# Mutating a minibinder against a Streptomyces Fic toxin

The target is the toxin component of a Fic family toxin-antitoxin system from Streptomyces.

Target sequence: MDLTIDLPWLLELARTQLGDPDVTDWGALEAARARHCFRVMDGLIYDQPHHRAAALFHSLCRVPALEHSNALFGITVAAGYLHASGRTARFTAKEAADLAEQVTAGDVDIRALADTLKEWTERA

Starting binder sequence: MSERLLEFLEILRESEDDEDAVLLFFTFLTMDNSELLEFLEEMAENISSFSKAEIKKIYEILAAFARFNNGGNSPEVKEKLDKLIEELEENL

Predicted complex (target, then binder):
């Protein structure tokens, strides 16, 4: 079964984990949600959990939806999605911060991001 | 007390902002089901040593973790998590 998340999930995660920042761009939130679960004739475009997590992560960092903490939001959403999908990602706080900063800066495209997330789910 | 629980409590006791709250949440997001089961059992065994402030923070983190990640948790982890949340709630 392919887990997909919705806007209430995103909003409640931001509220409980990021200090309830104001939403400054609702369209950005909806775009991230829509991207990760987008379907074409043959099914989900992002057909692996690490690809779907990367779609959320990349969109939330590149198109800020919150007044603050967008980088942390992206990585927290991605890690939460992977864990809920049964794909526990192992990483340190420094690795999380560095990756989120790189995505925010535009230094990591979605494909490279998905590869990194996959590697983190394969750690022992 | 394990090193993992000691590190968690150290961050919890020094926590003052949202970035620190996220670090506490990451503790749970980076453990598999076997690790979670052991960690939750250890927390339950040590609940009497936590301050009221610590109990409240731990309760909020675990409630969020249960809410957002329950689909990935094994039945054993779900059961232990629910029991610990209930026990924490009773001590609020």
């Amino acid at each position: 079964m392919d887990l997909t998340i919705d806007l209430p999930w995103l909003l409640e995660l931001a509220r409980t984990q990021l200090g309830d920042p104001d939403v400054t761009d609702w369209g950005a939130l909806e775009a991230a949600r829509a991207r990760h679960c987008f379907r074409v004739m043959d099914g989900l475009i992002y057909d692996q959990p690490h690809h779907r997590a990367a779609a959320l992560f990349h969109s939330l960092c590149r198109v800020p939806a919150l007044e603050h903490s967008n980088a942390l939001f992206g990585i927290t959403v991605a890690a939460g999605y992977l864990h809920a999908s049964g794909r526990t990602a192992r990483f340190t706080a420094k690795e999380a911060a560095d990756l989120a900063e790189q995505v925010t800066a535009g230094d990591v495209d979605i494909r490279a991001l998905a590869d990194t997330l996959k590697e983190w789910t394969e750690r022992a | 007390m394990s090193e993992r629980l000691l590190e968690f409590l150290e961050i919890l006791r020094e926590s003052e902002d949202d970035e620190d709250a996220v670090l506490l949440f990451f503790t749970f997001l980076t453990m598999d089901n076997s690790e979670l089961l052991e960690f939750l059992e250890e927390m339950a065994e040590n609940i009497s040593s936590f301050s009221k402030a610590e109990i409240k923070k731990i309760y909020e983190i675990l409630a969020a973790f249960a809410r957002f990640n329950n689909g990935g948790n094994s039945p054993e982890v779900k059961e232990k998590l629910d029991k610990l949340i209930e026990e924490l709630e009773e001590n609020l």

Every structure and outcome here is predicted, and none comes from measurement.

## Trial 1

Problem: With methionine in place of both Phe26 and Phe68 in the binder, is binding tightened or loosened?

Solution: Loosened, by prediction, so the starting design remains the parent sequence. Met26, in helix 2, keeps the target's Ile75, Thr76 and Phe91 but loses Ala96. Met68, in helix 4, still meets the target's Trp9, Glu12 and Leu13. Neither mutation can be blamed alone.

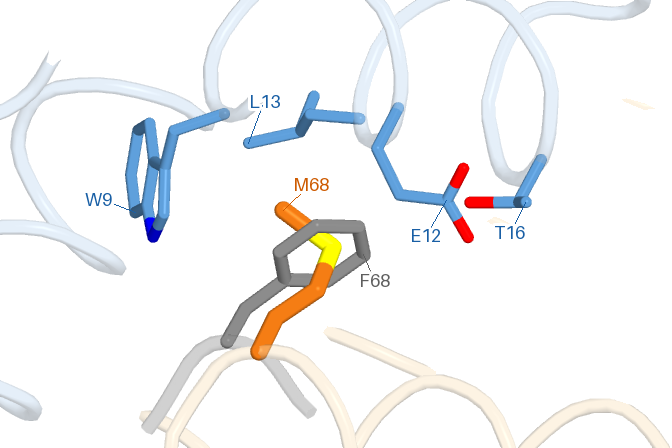
Methionine in place of Phe68 near target Trp9, Glu12, Leu13 and Thr16, with the old side chain gray, the new one orange and target residues blue. Only one of the repeated predictions is pictured each time, with dashes for its possible hydrogen bonds; the text goes by what most predictions agree on, which may be fewer bonds.

## Trial 2

Problem: Before I order lysine in place of Glu60 and leucine in place of Asn73, do they hurt binding?

Solution: No, they are predicted to help, and both join the parent sequence. Position 60, in helix 4, has no lasting target contact either way, and loop position 73 only grazes the target's His83 before and after. These contacts do not explain the gain.

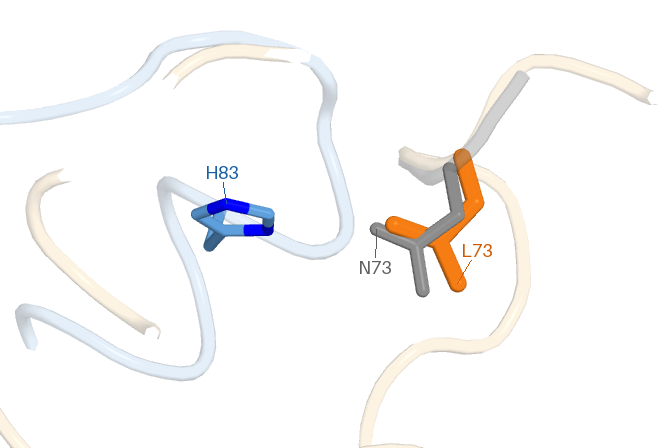
Leucine in place of Asn73, with target His83.

## Trial 3

Problem: Could leucine in place of Phe26 and phenylalanine in place of Leu29 give the binder a tighter hold?

Solution: No, the predicted hold is far looser, and both are dropped. Leu26 retains only the target's Thr76, while Phe29, a helical turn away, covers the target's Ala79, Gly80 and His83 as leucine did. The binder's Asn69 and Gly72 also lose hydrogen bonds to the target.

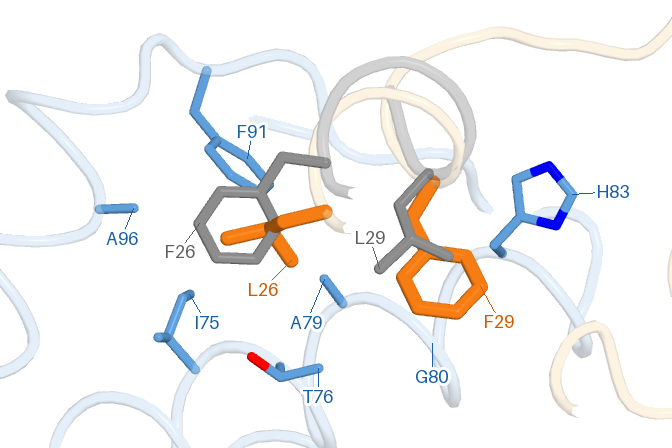
Leucine in place of Phe26 and phenylalanine in place of Leu29, with target Thr76, Ala79, His83 and Phe91.

## Trial 4

Problem: With leucine in place of Met31 and tyrosine in place of Phe65, is binding tightened or loosened?

Solution: Greatly loosened in the model, so the parent sequence stands. Loop residue 31 loses its backbone hydrogen bond to the target's His83 and only brushes His83 and Thr88. The binder's Tyr65 and the backbone of Leu29 gain hydrogen bonds to that histidine, apparently without compensating.

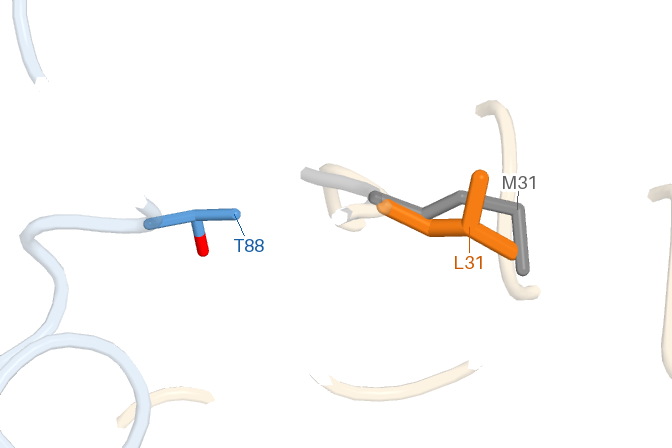
Leucine in place of Met31, with target Thr88.

## Trial 5

Problem: Before leucine in place of Phe26 goes on the order sheet alone, does it hurt binding?

Solution: Yes, predicted binding suffers badly, and the mutation is dropped. Phenylalanine spans the target's Ile75, Thr76, Phe91 and Ala96, whereas leucine reaches only Thr76. This largely nonpolar pocket probably needs the ring's size and flat shape.

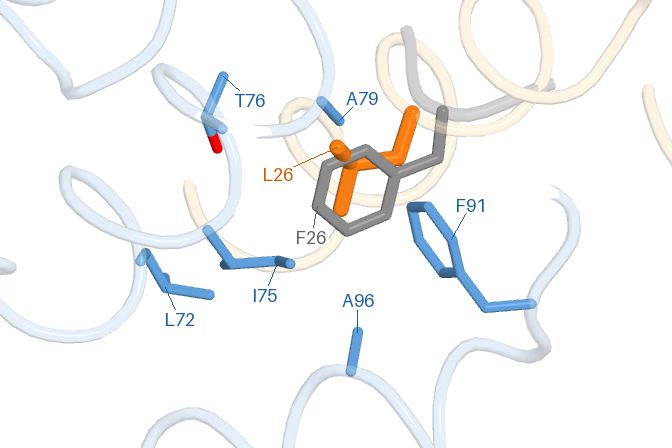
Leucine in place of Phe26, with target Ile75, Thr76, Phe91 and Ala96.

## Trial 6

Problem: Could glutamine in place of Phe25 give the binder a tighter hold?

Solution: No, the computed hold is much looser, so Phe25 stays. Glutamine at this helix 2 position keeps the target's Gln17 but loses Thr76, suggesting that nonpolar coverage matters. The binder's Arg4 also approaches the target's Arg90, a possible repulsion.

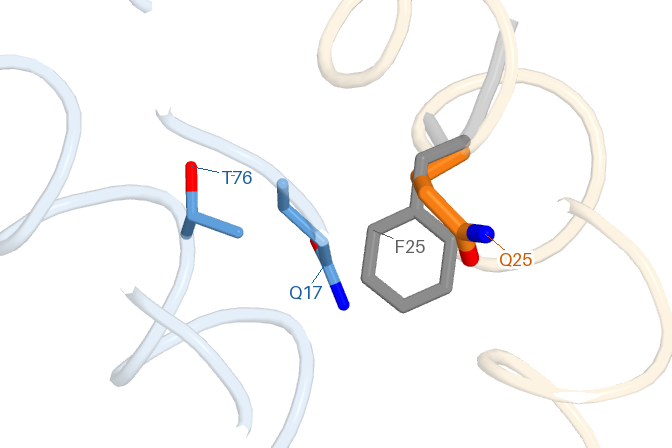
Glutamine in place of Phe25, with target Gln17 and Thr76.

## Trial 7

Problem: With phenylalanine in place of Leu36 and isoleucine in place of Phe68, is binding tightened or loosened?

Solution: Sharply loosened, by prediction, and neither is kept. Position 36, in helix 3, loses its faint contact with the target's His83. Ile68 keeps the target's Trp9, Glu12 and Leu13 and adds a backbone hydrogen bond to Trp9. However, the binder's Met31 and Asn69 lose their hydrogen bonds to His83, which may account for the decline.

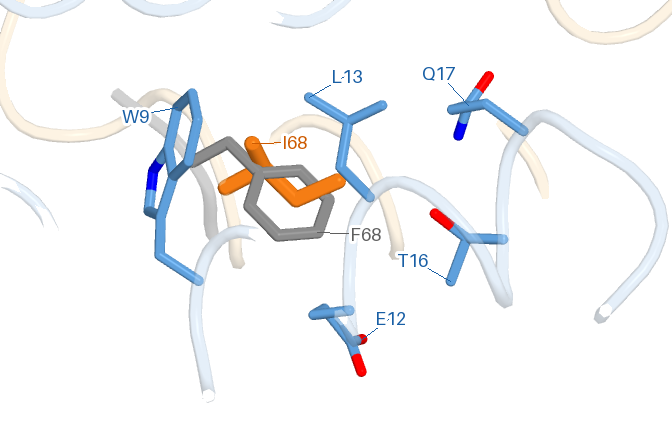
Isoleucine in place of Phe68, with target Trp9, Glu12 and Leu13.

## Trial 8

Problem: Before I order leucine in place of Phe68, does it hurt binding?

Solution: No, it actually helps in the model, and Leu68 enters the parent sequence. It still rests against the target's Trp9, Glu12 and Leu13 and gains a backbone hydrogen bond to Trp9, while the binder's Ala64 reaches the target's Thr16. Leucine may let helix 4 settle closer. Isoleucine makes these gains too, so its different branching or the accompanying Phe36 may explain trial 7.

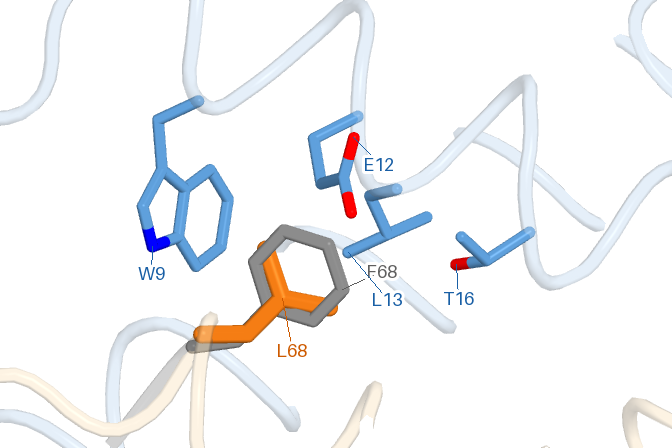
Leucine in place of Phe68, with target Trp9, Glu12, Leu13 and Thr16.

## Trial 9

Problem: Could serine in place of Thr30 and glutamine in place of Asn69 tighten the binder's hold?

Solution: No, a far looser hold is predicted, and both are discarded. Position 30, in helix 2, trades contact with the target's Phe91 for a backbone hydrogen bond to its Arg90. Loop residue 69 still bonds to the target's His83. Losing threonine's methyl group may matter, but neither mutation is isolated.

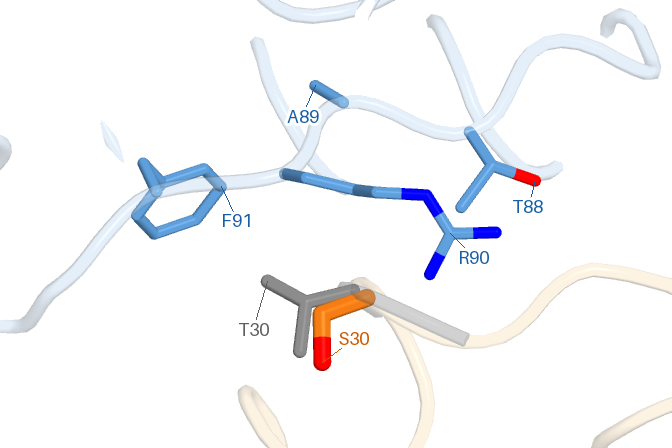
Serine in place of Thr30, with target Arg90 and Phe91.

## Trial 10

Problem: With serine in place of Ala21 and valine in place of Ile61, is binding tightened or loosened?

Solution: Seemingly neither, as modelled, so the parent sequence stands. Ser21, in helix 2, gains hydrogen bonds to the target's Gln17 and the backbone of Thr16, while position 61, in helix 4, stays off the interface. Lost contacts elsewhere with the target's Leu18 and Ile75 may offset those bonds.

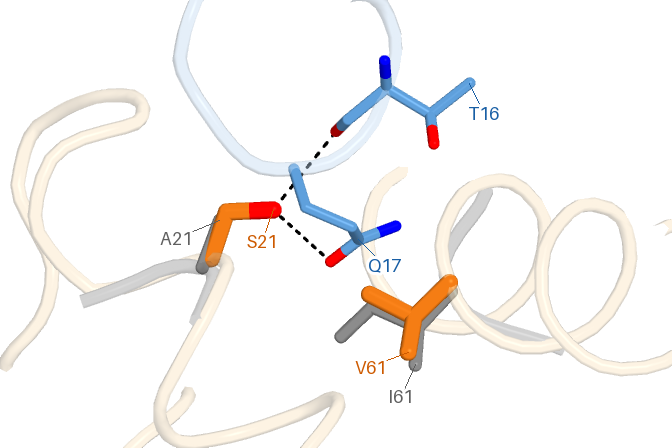
Serine in place of Ala21 and valine in place of Ile61, with target Thr16 and Gln17.

## Trial 11

Problem: Before tyrosine in place of Phe65 goes on the order sheet alone, does it hurt binding?

Solution: No, it is predicted to be essentially neutral, and is not kept. Tyr65, in helix 4, and the binder's Leu29 backbone gain hydrogen bonds to the target's His83, while the binder's Met31 and Asn69 lose theirs. This points to Leu31 as the likelier problem in trial 4, although the parent sequence differs.

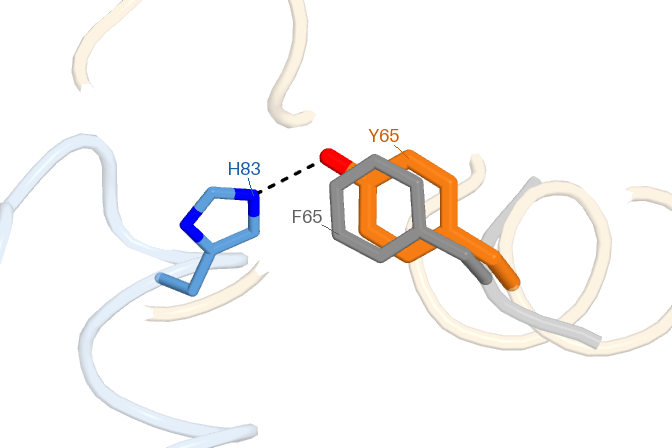
Tyrosine in place of Phe65, with target His83.

## Trial 12

Problem: Could isoleucine in place of Phe26 and alanine in place of Gly72 give a tighter hold?

Solution: No, the modelled hold is much looser, and both are dropped. Ile26 keeps only the target's Phe91. Loop residue 72 exchanges its backbone hydrogen bond with the target's Ala84 for simple contact. Either loss could contribute.

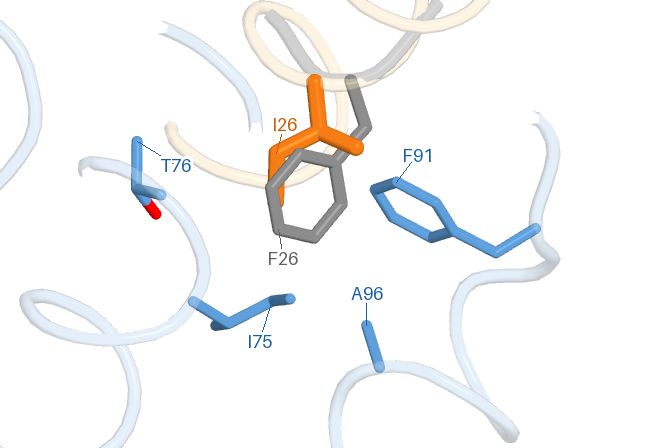
Isoleucine in place of Phe26, with target Ile75, Thr76, Phe91 and Ala96.

## Trial 13

Problem: With alanine in place of Val22, is binding tightened or loosened?

Solution: Neither, by the look of the prediction, so Val22 stays. This helix 2 position switches from the target's Gln17 to Leu72, while the binder's Ala21 takes up Gln17. That handover may explain why a smaller side chain is tolerated.

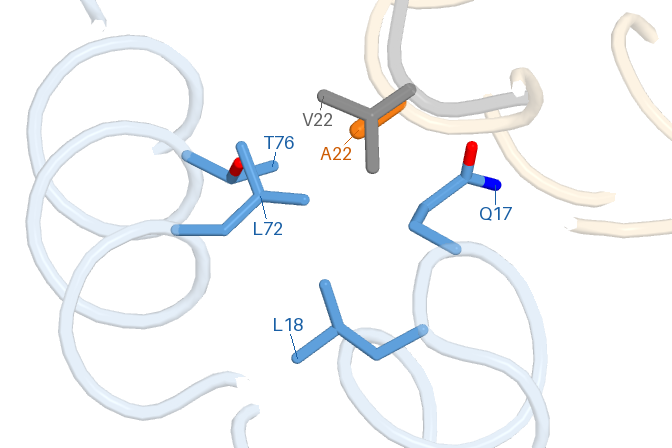
Alanine in place of Val22, with target Gln17, Leu18 and Leu72.

## Trial 14

Problem: Before I order proline in place of Leu29, does it hurt binding?

Solution: Yes, computed binding suffers severely, and Leu29 is retained. The binder adopts a different pose, with residue 29 leaving the target's Ala79, Gly80 and His83 for Leu18, Gly19 and Leu72. Proline lacks a backbone amide hydrogen and probably distorts helix 2.

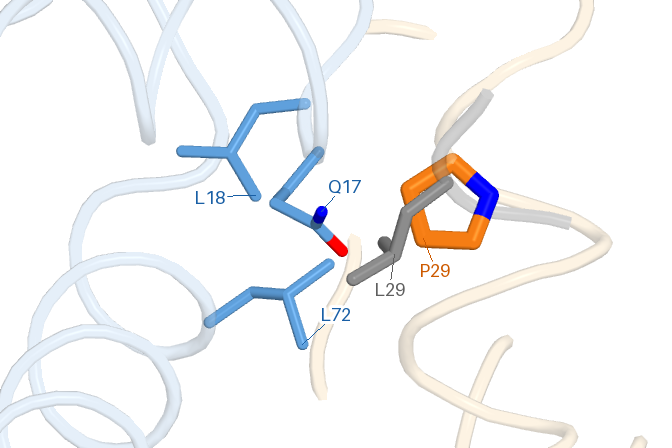
Proline in place of Leu29, with the old binder laid onto the new pose beside target Gln17, Leu18 and Leu72.

## Trial 15

Problem: Could leucine in place of Phe26 give a tighter hold now that the parent sequence carries Leu68?

Solution: No, the predicted hold is again far looser, so Phe26 stays. Leucine touches the target's Thr76 and Phe91 but misses Ile75 and Ala96, apparently still underfilling the pocket.

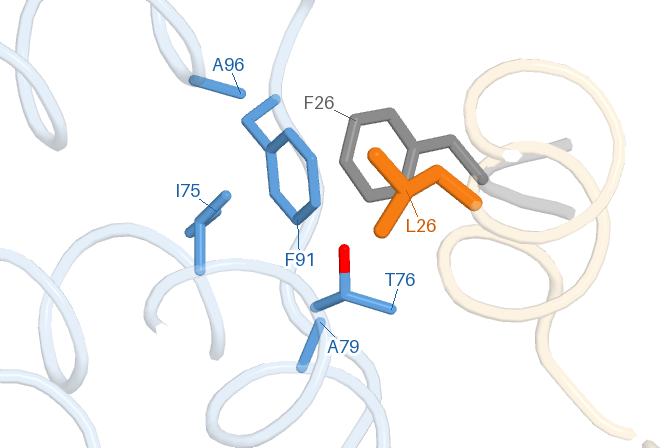
Leucine in place of Phe26, with target Ile75, Thr76, Phe91 and Ala96.

## Trial 16

Problem: With isoleucine in place of Phe26 and leucine in place of Phe28, is binding tightened or loosened?

Solution: Greatly loosened, by prediction, and neither is kept. Position 28, in helix 2, only skims the target's His83 either way. Ile26 loses the target's Ile75, Thr76 and Ala96, making it the likelier, though unproven, cause.

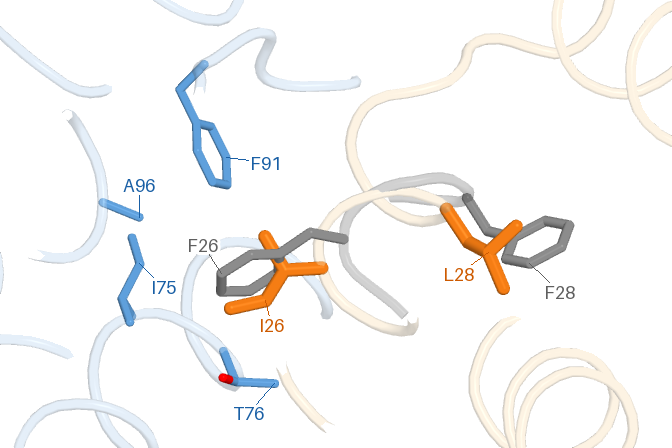
Isoleucine in place of Phe26 and leucine in place of Phe28, with target Ile75, Thr76, Phe91 and Ala96.

## Trial 17

Problem: Before I order glutamine in place of Met31, does it hurt binding?

Solution: Yes, predicted binding suffers greatly, and Met31 stays. Methionine's backbone bonds to the target's His83, but the variant cannot be placed reliably, so its contacts are unknown. Methionine's side chain may help position the loop.

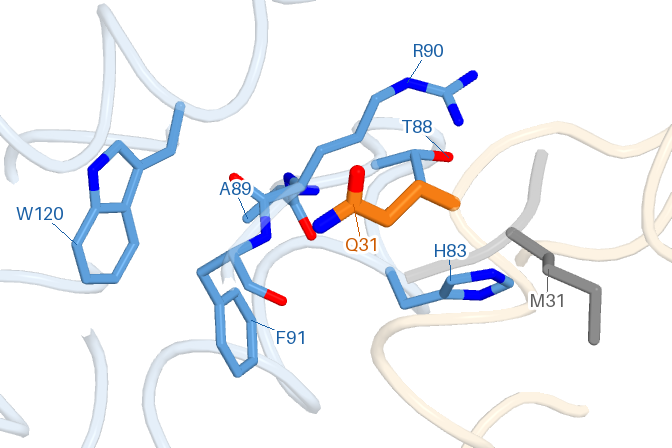
Glutamine in place of Met31, with the variant laid onto the earlier pose beside target His83, Thr88 and Arg90.

## The resulting design

The best design is that of trial 8, with lysine in place of Glu60, leucine in place of Phe68 and leucine in place of Asn73. It is predicted to bind better than the start, with a confidently modelled interface.

Final binder sequence: MSERLLEFLEILRESEDDEDAVLLFFTFLTMDNSELLEFLEEMAENISSFSKAEIKKIYKILAAFARLNNGGLSPEVKEKLDKLIEELEENL

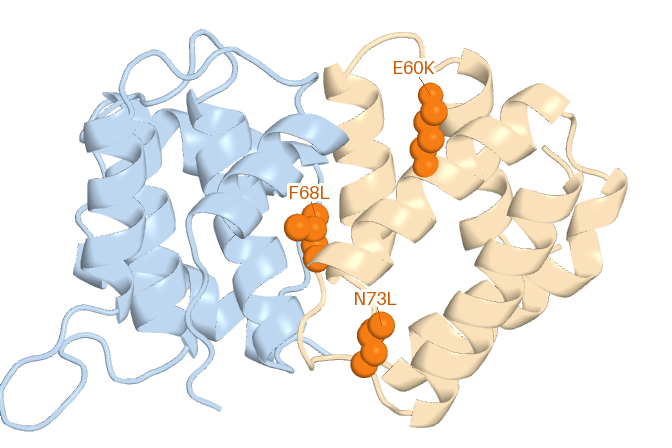
The final complex, with the target pale blue, the binder pale orange and side chains that differ from the start as orange spheres.

## What this target wants from a binder

The predictions favor a largely nonpolar face on binder helix 2. Aromatic Phe26 fills the target's pocket of Ile75, Thr76, Phe91 and Ala96, and Phe25 bridges the target's Gln17 and Thr76. Leu29 covers the target's Ala79, Gly80 and His83, while Thr30 meets its Phe91. On helix 4, leucine is favored over phenylalanine at position 68, against the target's Trp9, Glu12 and Leu13.

The favored design also keeps hydrogen bonds from binder Met31 and Asn69 to target His83, and from binder Gly72 to target Ala84. Its salt bridges, untested by mutation, join binder Asp32 and Glu35 to target Arg90, and binder Arg67 to target Glu12.

The predictions tolerate alanine at binder position 22 and tyrosine at 65, and extra hydrogen bonds do not guarantee a gain. They disfavor smaller aliphatic side chains at 26, glutamine at 25 or 31, and proline at 29.